The target is the LmrA/YxaF-like C-terminal domain-containing transcriptional regulator from Streptosporangiales, with the sequence: MDGCPVTTTALETVGRAPDIQQAVAQAFEHWRGLVSDRLRRAGIAEDDARDLACTVINTLEGAELAAQFSRTEKPLEIAGTHLARLINSYR

The starting binder is a nanobody (VHH) of 116 residues: QLQLVESGGGLVQAGGSMRLSCAASGTIFLFEMGWHRQAPGKQRELVAKIGIGGPDYDDSVKGRFTISRDNTKNTVYLQMNSLKVEDTAVYYCAASSILQPSETYWGQGTQVTVSS

Modelled complex:
Amino acid sequence: MDGCPVTTTALETVGRAPDIQQAVAQAFEHWRGLVSDRLRRAGIAEDDARDLACTVINTLEGAELAAQFSRTEKPLEIAGTHLARLINSYR
Amino acid sequence: QLQLVESGGGLVQAGGSMRLSCAASGTIFLFEMGWHRQAPGKQRELVAKIGIGGPDYDDSVKGRFTISRDNTKNTVYLQMNSLKVEDTAVYYCAASSILQPSETYWGQGTQVTVSS
């Protein structure tokens, strides 16, 4: 992830552009839905899949930011490894 | 853009084992990674895939093939055991973005030949 434009736009427009803020919120909701669907198909209960999807998206967006500042993929690799362990604990 | 490079193919006797690797140029956690194969004169078919929710296999390889991934190396593996002559094909690594499902990347393929 080479700098998520949705996250960057959200941070730059918070509180100043309601139309853009709503579109960004809808994009995040869509992404959470895609992840949640995959988790439900893997047998994870609906409420857990929804909450895990939120955690996945939020953690990876933060890791993407950290990766950009540190100029390395390491934060994303760490996030992916531990998110996989977390998801596995619900199966 | 995600680049995929397969390795590990070659010649093996029936009943033998082989491990394919697919190295990705970036993080693969939010990709559904897969192996497809194409035998001479046949259409390309899915062999195995692995996503955030774990692996799935075509019935023809269940119990013989194992797909796995290492997020720290951005690499996906296909362990192929009890190989049969009908497993002979070019094996392709594929990656489909979970967040943008129409975004799919393919490797160049690696030849697997199983001799009797």

Numbering runs sequentially along each chain and follows no antibody scheme. All structures and changes in binding here are computed, not measured.

The site is mostly helical, a largely hydrophobic surface that also carries arginines. In the binder's first recognition loop, CDR1, T27 rests on target L76, F29 on target L60, G80, L83 and A84, and L30 on target L60. In CDR2, I52 lies against target R38, L39, V56 and I87, while the backbone of G53 hydrogen-bonds to target R91, outside the helices. In CDR3, I98 meets target L34 and R38, and L99 meets target W31. Each mutant carries one edit to the baseline, which is the best binder so far and initially the starting design.

The first mutant, G53Y, puts a large aromatic side chain on the CDR2 glycine whose backbone bonds to target R91. One would expect it, compared with the baseline, to bind far more weakly. The tyrosine cannot be placed reliably, so no contacts explain the loss, though lack of room is a plausible cause. G53 stays.

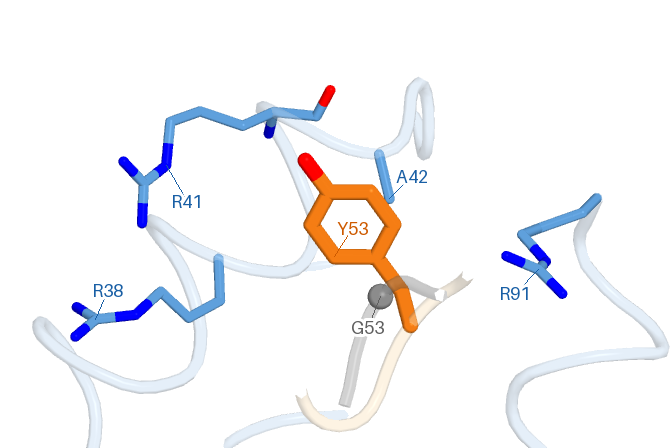
G53Y is laid onto the earlier design's pose near target R38, R41, A42 and R91, with the old residue gray, the new one orange and target residues blue. Here and below, any dashes link polar atoms that lie close in one sampled model; the discussion ignores those that don't recur across predictions.

L30Y exchanges the CDR1 leucine that touches target L60 for a larger residue with a polar tip. Relative to the baseline, it is predicted to bind worse, and leucine is retained. The mutant's pose is uncertain, so it is only an inference that a phenol suits this hydrophobic spot less well than an aliphatic chain.

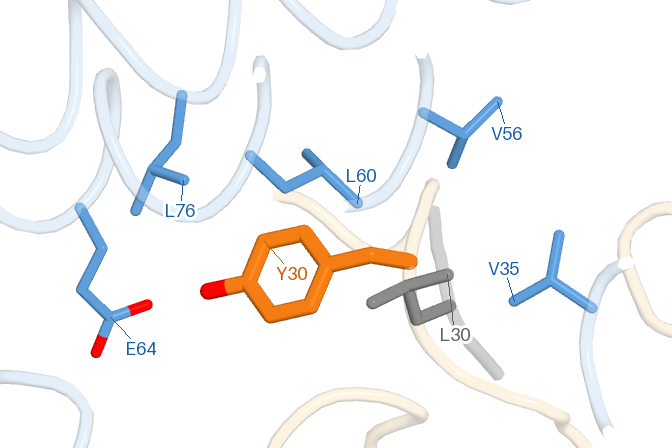
L30Y is shown with target V35, V56, L60, E64 and L76.

M33V replaces a CDR1 methionine that has no lasting contact with the target. The computed verdict is improved binding, and M33V enters the baseline. Valine makes no lasting contact either, but binder E32 gains a salt bridge to target R38, while binder I52 leaves target V56 and I87. The effect appears indirect: a shorter, β-branched side chain may alter how the loops sit.

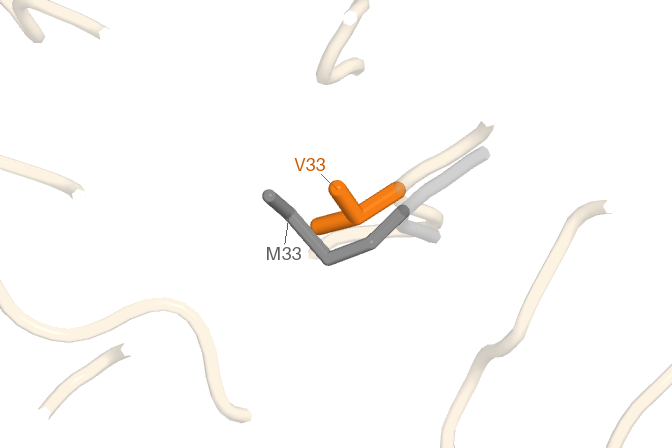
M33V is shown with no target residue near enough to draw.

G54Y adds a ring to a CDR2 glycine that only grazes target R91. The model reports impaired binding, and the edit is dropped. Tyrosine settles against target A42 and R91, so the loss comes despite added contact. The loop may depend on the backbone freedom of glycine.

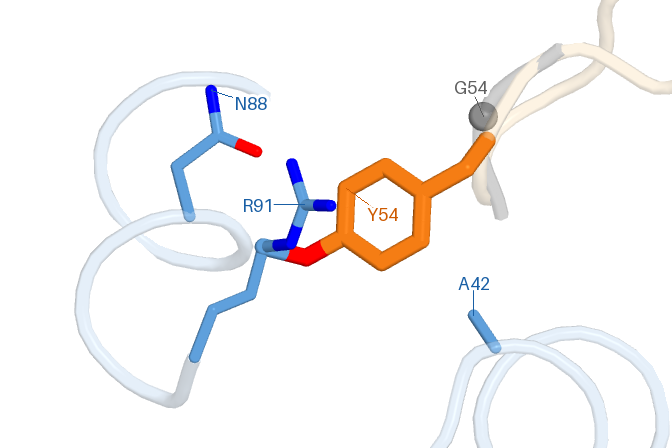
G54Y is shown beside target A42, N88 and R91.

L99F enlarges the CDR3 leucine that rests on target W31. Where this edit is made, predicted affinity slips, so L99 remains. Phenylalanine keeps W31 and reaches target L34 and I57, and binder I52 regains target V56 and I87. These contacts do not account for the decline; the rigid ring may simply fit less comfortably than leucine.

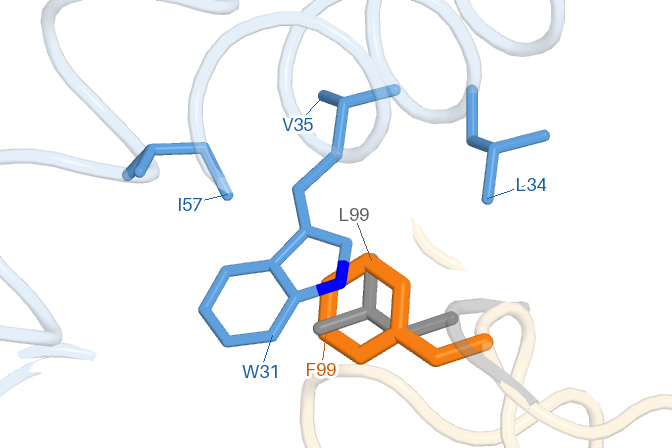
L99F is shown among target W31, L34, V35 and I57.

Q100S shortens a polar CDR3 residue that does not steadily engage the target. The edit leaves modelled affinity about as it is, and the baseline keeps Q100. Serine is likewise unengaged, which suggests that neither side chain contributes much to recognition.

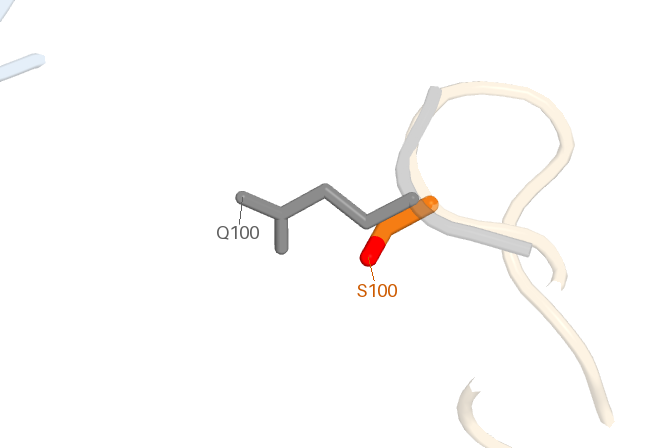
Q100S is shown with no target residue within drawing range.

I52V removes one carbon from the CDR2 isoleucine, which now lies against target R38 and L39. One would expect this mutant to bind more weakly than the baseline, and it is set aside. Valine still touches R38 and gains a backbone hydrogen bond to target R91, but it loses L39. The new bond apparently does not repay the lost hydrophobic contact.

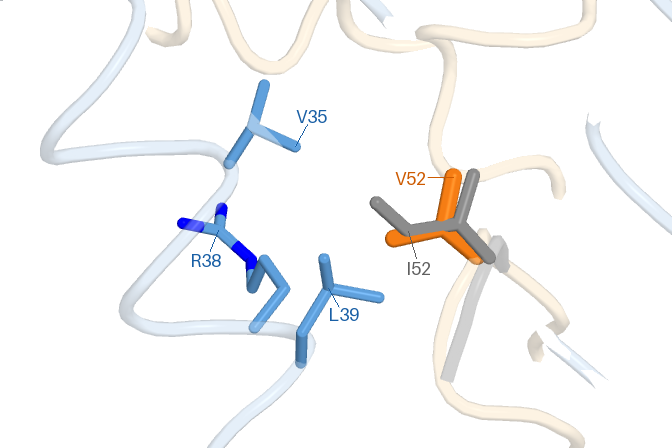
I52V is shown with target V35, R38 and L39.

I98D introduces a negative charge in CDR3, where isoleucine leans on target V35 and R38. Relative to the baseline, it is predicted to bind far worse, and I98 stays. No dependable pose emerges. Although an acid beside an arginine looks attractive, isoleucine probably covers nonpolar surface on the valine and the arginine's stem, where a carboxylate would be costly to strip of water.

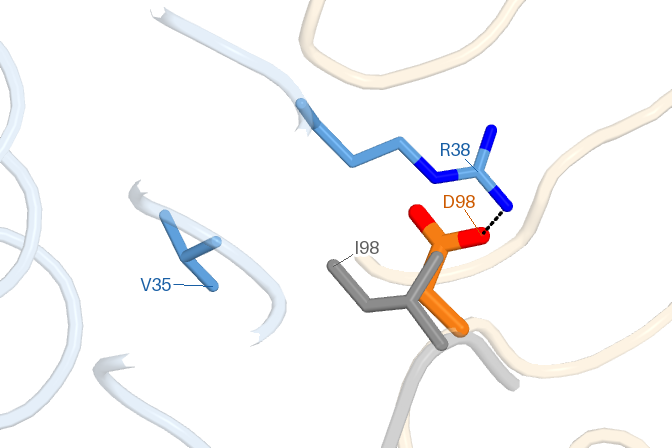
I98D is shown next to target V35 and R38.

I52F substitutes a ring for the isoleucine that contacts target R38 and L39. The computed verdict is reduced binding, leaving the baseline unchanged. Phenylalanine holds both contacts, adds target V35 and forms a backbone hydrogen bond to target R91. Since a smaller and a larger hydrophobe both fall short, the position seems to select for the shape of isoleucine.

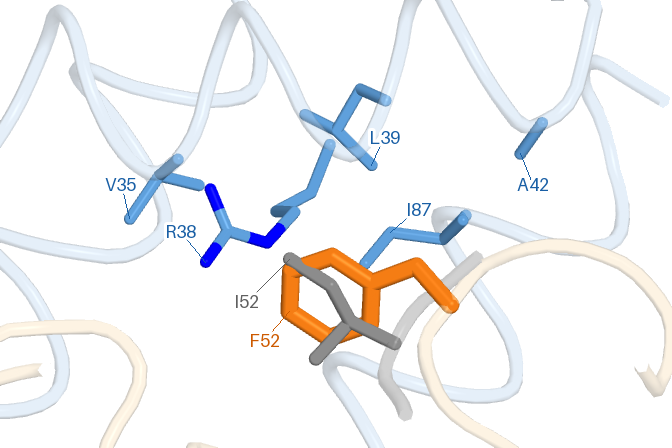
I52F is shown among target V35, R38, L39, A42 and I87.

F29L trims the CDR1 phenylalanine that spans target L60, G80, L83 and A84. The model reports improved binding, and F29L joins M33V in the baseline. Leucine retains only L83 and A84, and binder T27 leaves target L76. In exchange, binder L30 gains target V35 and V56, and binder L99 gains target L34. The smaller residue may let these other leucines seat more closely on the helices.

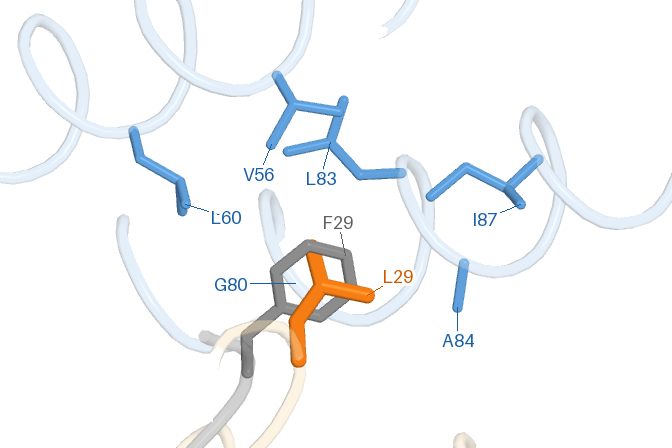
F29L is shown with target V56, L60, G80, L83, A84 and I87.

G51D places a carboxylate on a CDR2 glycine that has no stable target contact. Where this edit is made, predicted affinity climbs, and it is carried forward with F29L and M33V. Aspartate forms salt bridges with target R38 and R41, while the bridge from binder E32 to R38 disappears. The likely advantage is that one acid engages both arginines without replacing a hydrophobic side chain, as it had to in I98D.

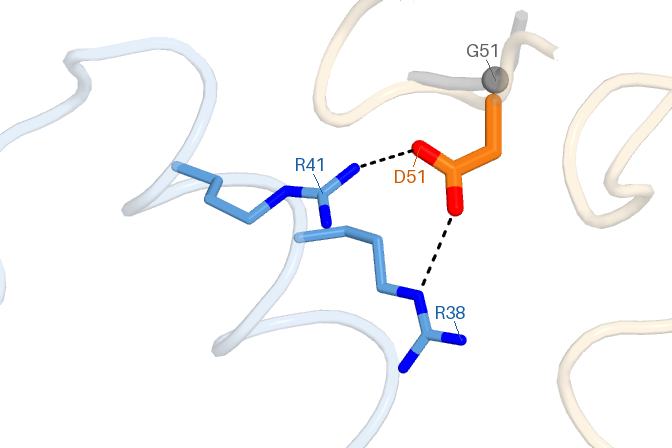
G51D is shown beside target R38 and R41.

G53M gives a long, flexible side chain to a glycine that now just brushes target R38, R41 and A42. The edit greatly weakens modelled affinity and is not kept. Methionine contacts target R38, L39, A42, I44, I87 and R91, with a backbone hydrogen bond to R91, but the binder moves. Its L29 leaves target A84, and its I98 trades target R38 for L34. Making room for the side chain probably disturbs the fit elsewhere.

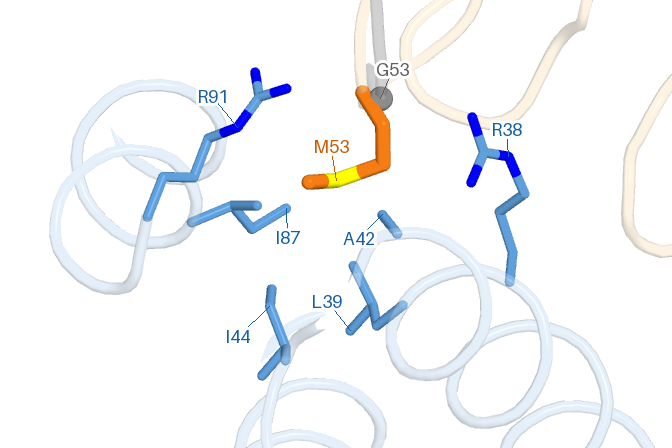
G53M is shown with target R38, L39, A42, I44, I87 and R91, the old binder laid onto the new pose.

G53V puts a compact, branched residue at the same lightly touching glycine. One would expect it, compared with the baseline, to bind far more weakly, and glycine again stays. Valine meets target A42 and R91 and bonds to R91 through its backbone. Binder L29 exchanges target A84 for L60 and G80, and binder I52 gains target I87. With tyrosine, methionine and valine all costly, the position probably needs the small size or backbone angles of glycine.

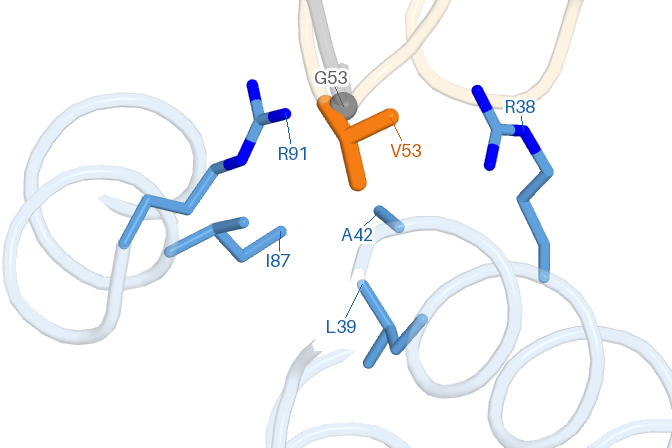
G53V is shown near target R38, L39, A42, I87 and R91, the old binder laid onto the new pose.

D51W swaps the aspartate that bridges target R38 and R41 for a bulky indole. Relative to the baseline, it is predicted to bind far worse, so D51 is retained. Tryptophan lies on target R38, L39 and A42 in a displaced pose. Binder L29 moves from target L83 and A84 to L76, and binder L30 loses target V35. Binder E32 pairs with R38 again, but binder K49 brings a like charge close to that arginine. Both the loss of aspartate's salt bridges and the disrupted packing probably contribute.

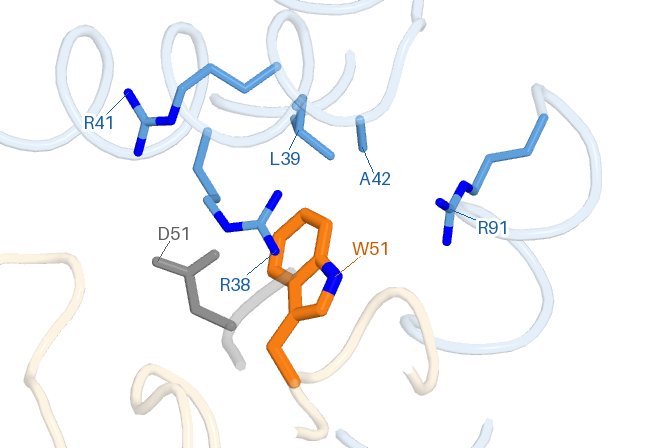
D51W is shown among target R38, L39, R41, A42 and R91.

G54W installs an indole at a glycine that has no persistent target contact in the present baseline. The computed verdict is reduced binding, and the edit is dropped. Tryptophan touches target A42, and binder N71 reaches target A84. As with tyrosine here, the added contact seems not to offset the loss of glycine.

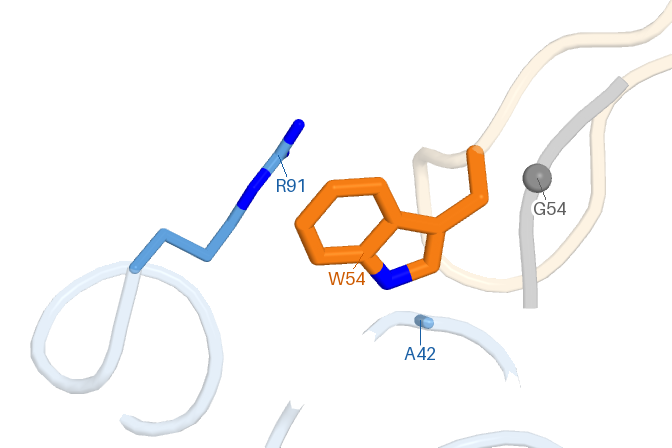
G54W is shown next to target A42 and R91.

G54R places a positive charge on that same unengaged glycine. The model reports impaired binding, and G54 remains. The new arginine only skims target R41, A42 and R91, while the backbone of binder I52 gains a hydrogen bond to R91. Charge repulsion may play a part, but neutral residues also lose ground here, so a conformational need for glycine is the simpler inference.

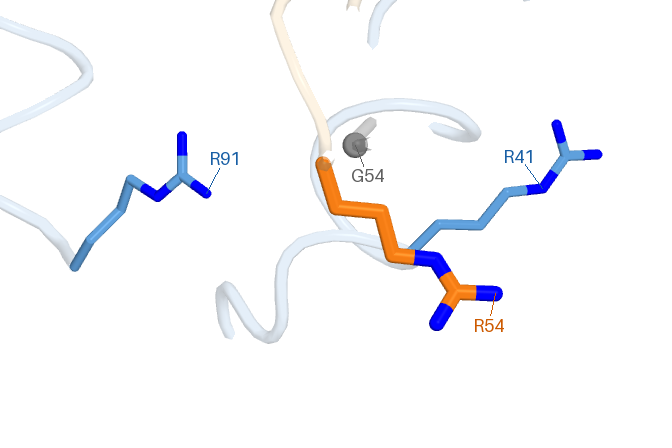
G54R is shown with target R41 and R91.

I98W enlarges the CDR3 isoleucine, which at this stage rests on target R38. Where this edit is made, predicted affinity slips, and the baseline stands. Tryptophan covers target V35 and R38. Meanwhile binder I52 leaves target R38 and L39 for A84 and a backbone hydrogen bond to target R91. The ring may crowd I52 off the patch that the two residues share.

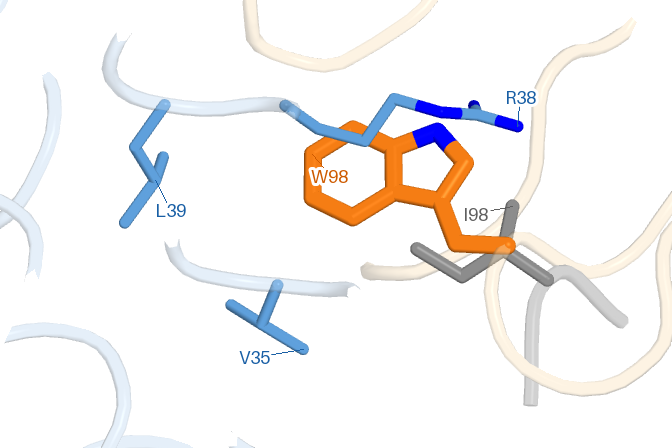
I98W is shown beside target V35, R38 and L39.

The best design overall carries F29L, M33V and G51D. Its interface is modelled with confidence, and it is predicted to bind far better than the start. Its sequence is: QLQLVESGGGLVQAGGSMRLSCAASGTILLFEVGWHRQAPGKQRELVAKIDIGGPDYDDSVKGRFTISRDNTKNTVYLQMNSLKVEDTAVYYCAASSILQPSETYWGQGTQVTVSS

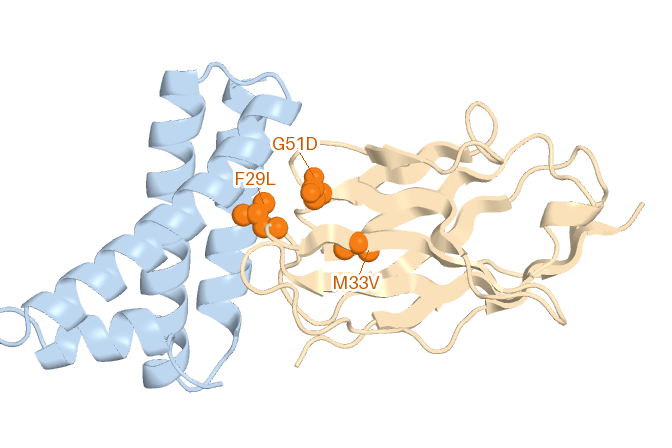
The final complex is shown with the target pale blue, the binder pale orange and the side chains from F29L, M33V and G51D as orange spheres.

Against this target, the predictions favor medium-sized aliphatic side chains on the helical surface. Binder L29 covers target L83 and A84, binder L30 covers target V35, V56 and L60, and binder L99 covers target W31, L34 and I57. Binder I52 and I98 both lie against target R38, with I52 also reaching target L39. At each of these five binder positions, leucine or isoleucine fares better than the aromatic alternative examined. Framework T72 also touches target T81, though no mutant tests its contribution.

The predictions also favor aspartate at binder position 51, paired with target R38 and R41, valine at 33, apparently for indirect support, and glycine at 53 and 54. They weigh most heavily against the side chains tried at 53, an acid at 98 and tryptophan at 51, and also against shortening I52. Extra contact alone is a poor guide here: larger residues often touch more of the target while lowering predicted affinity, so each edit is best judged by what happens across the whole interface.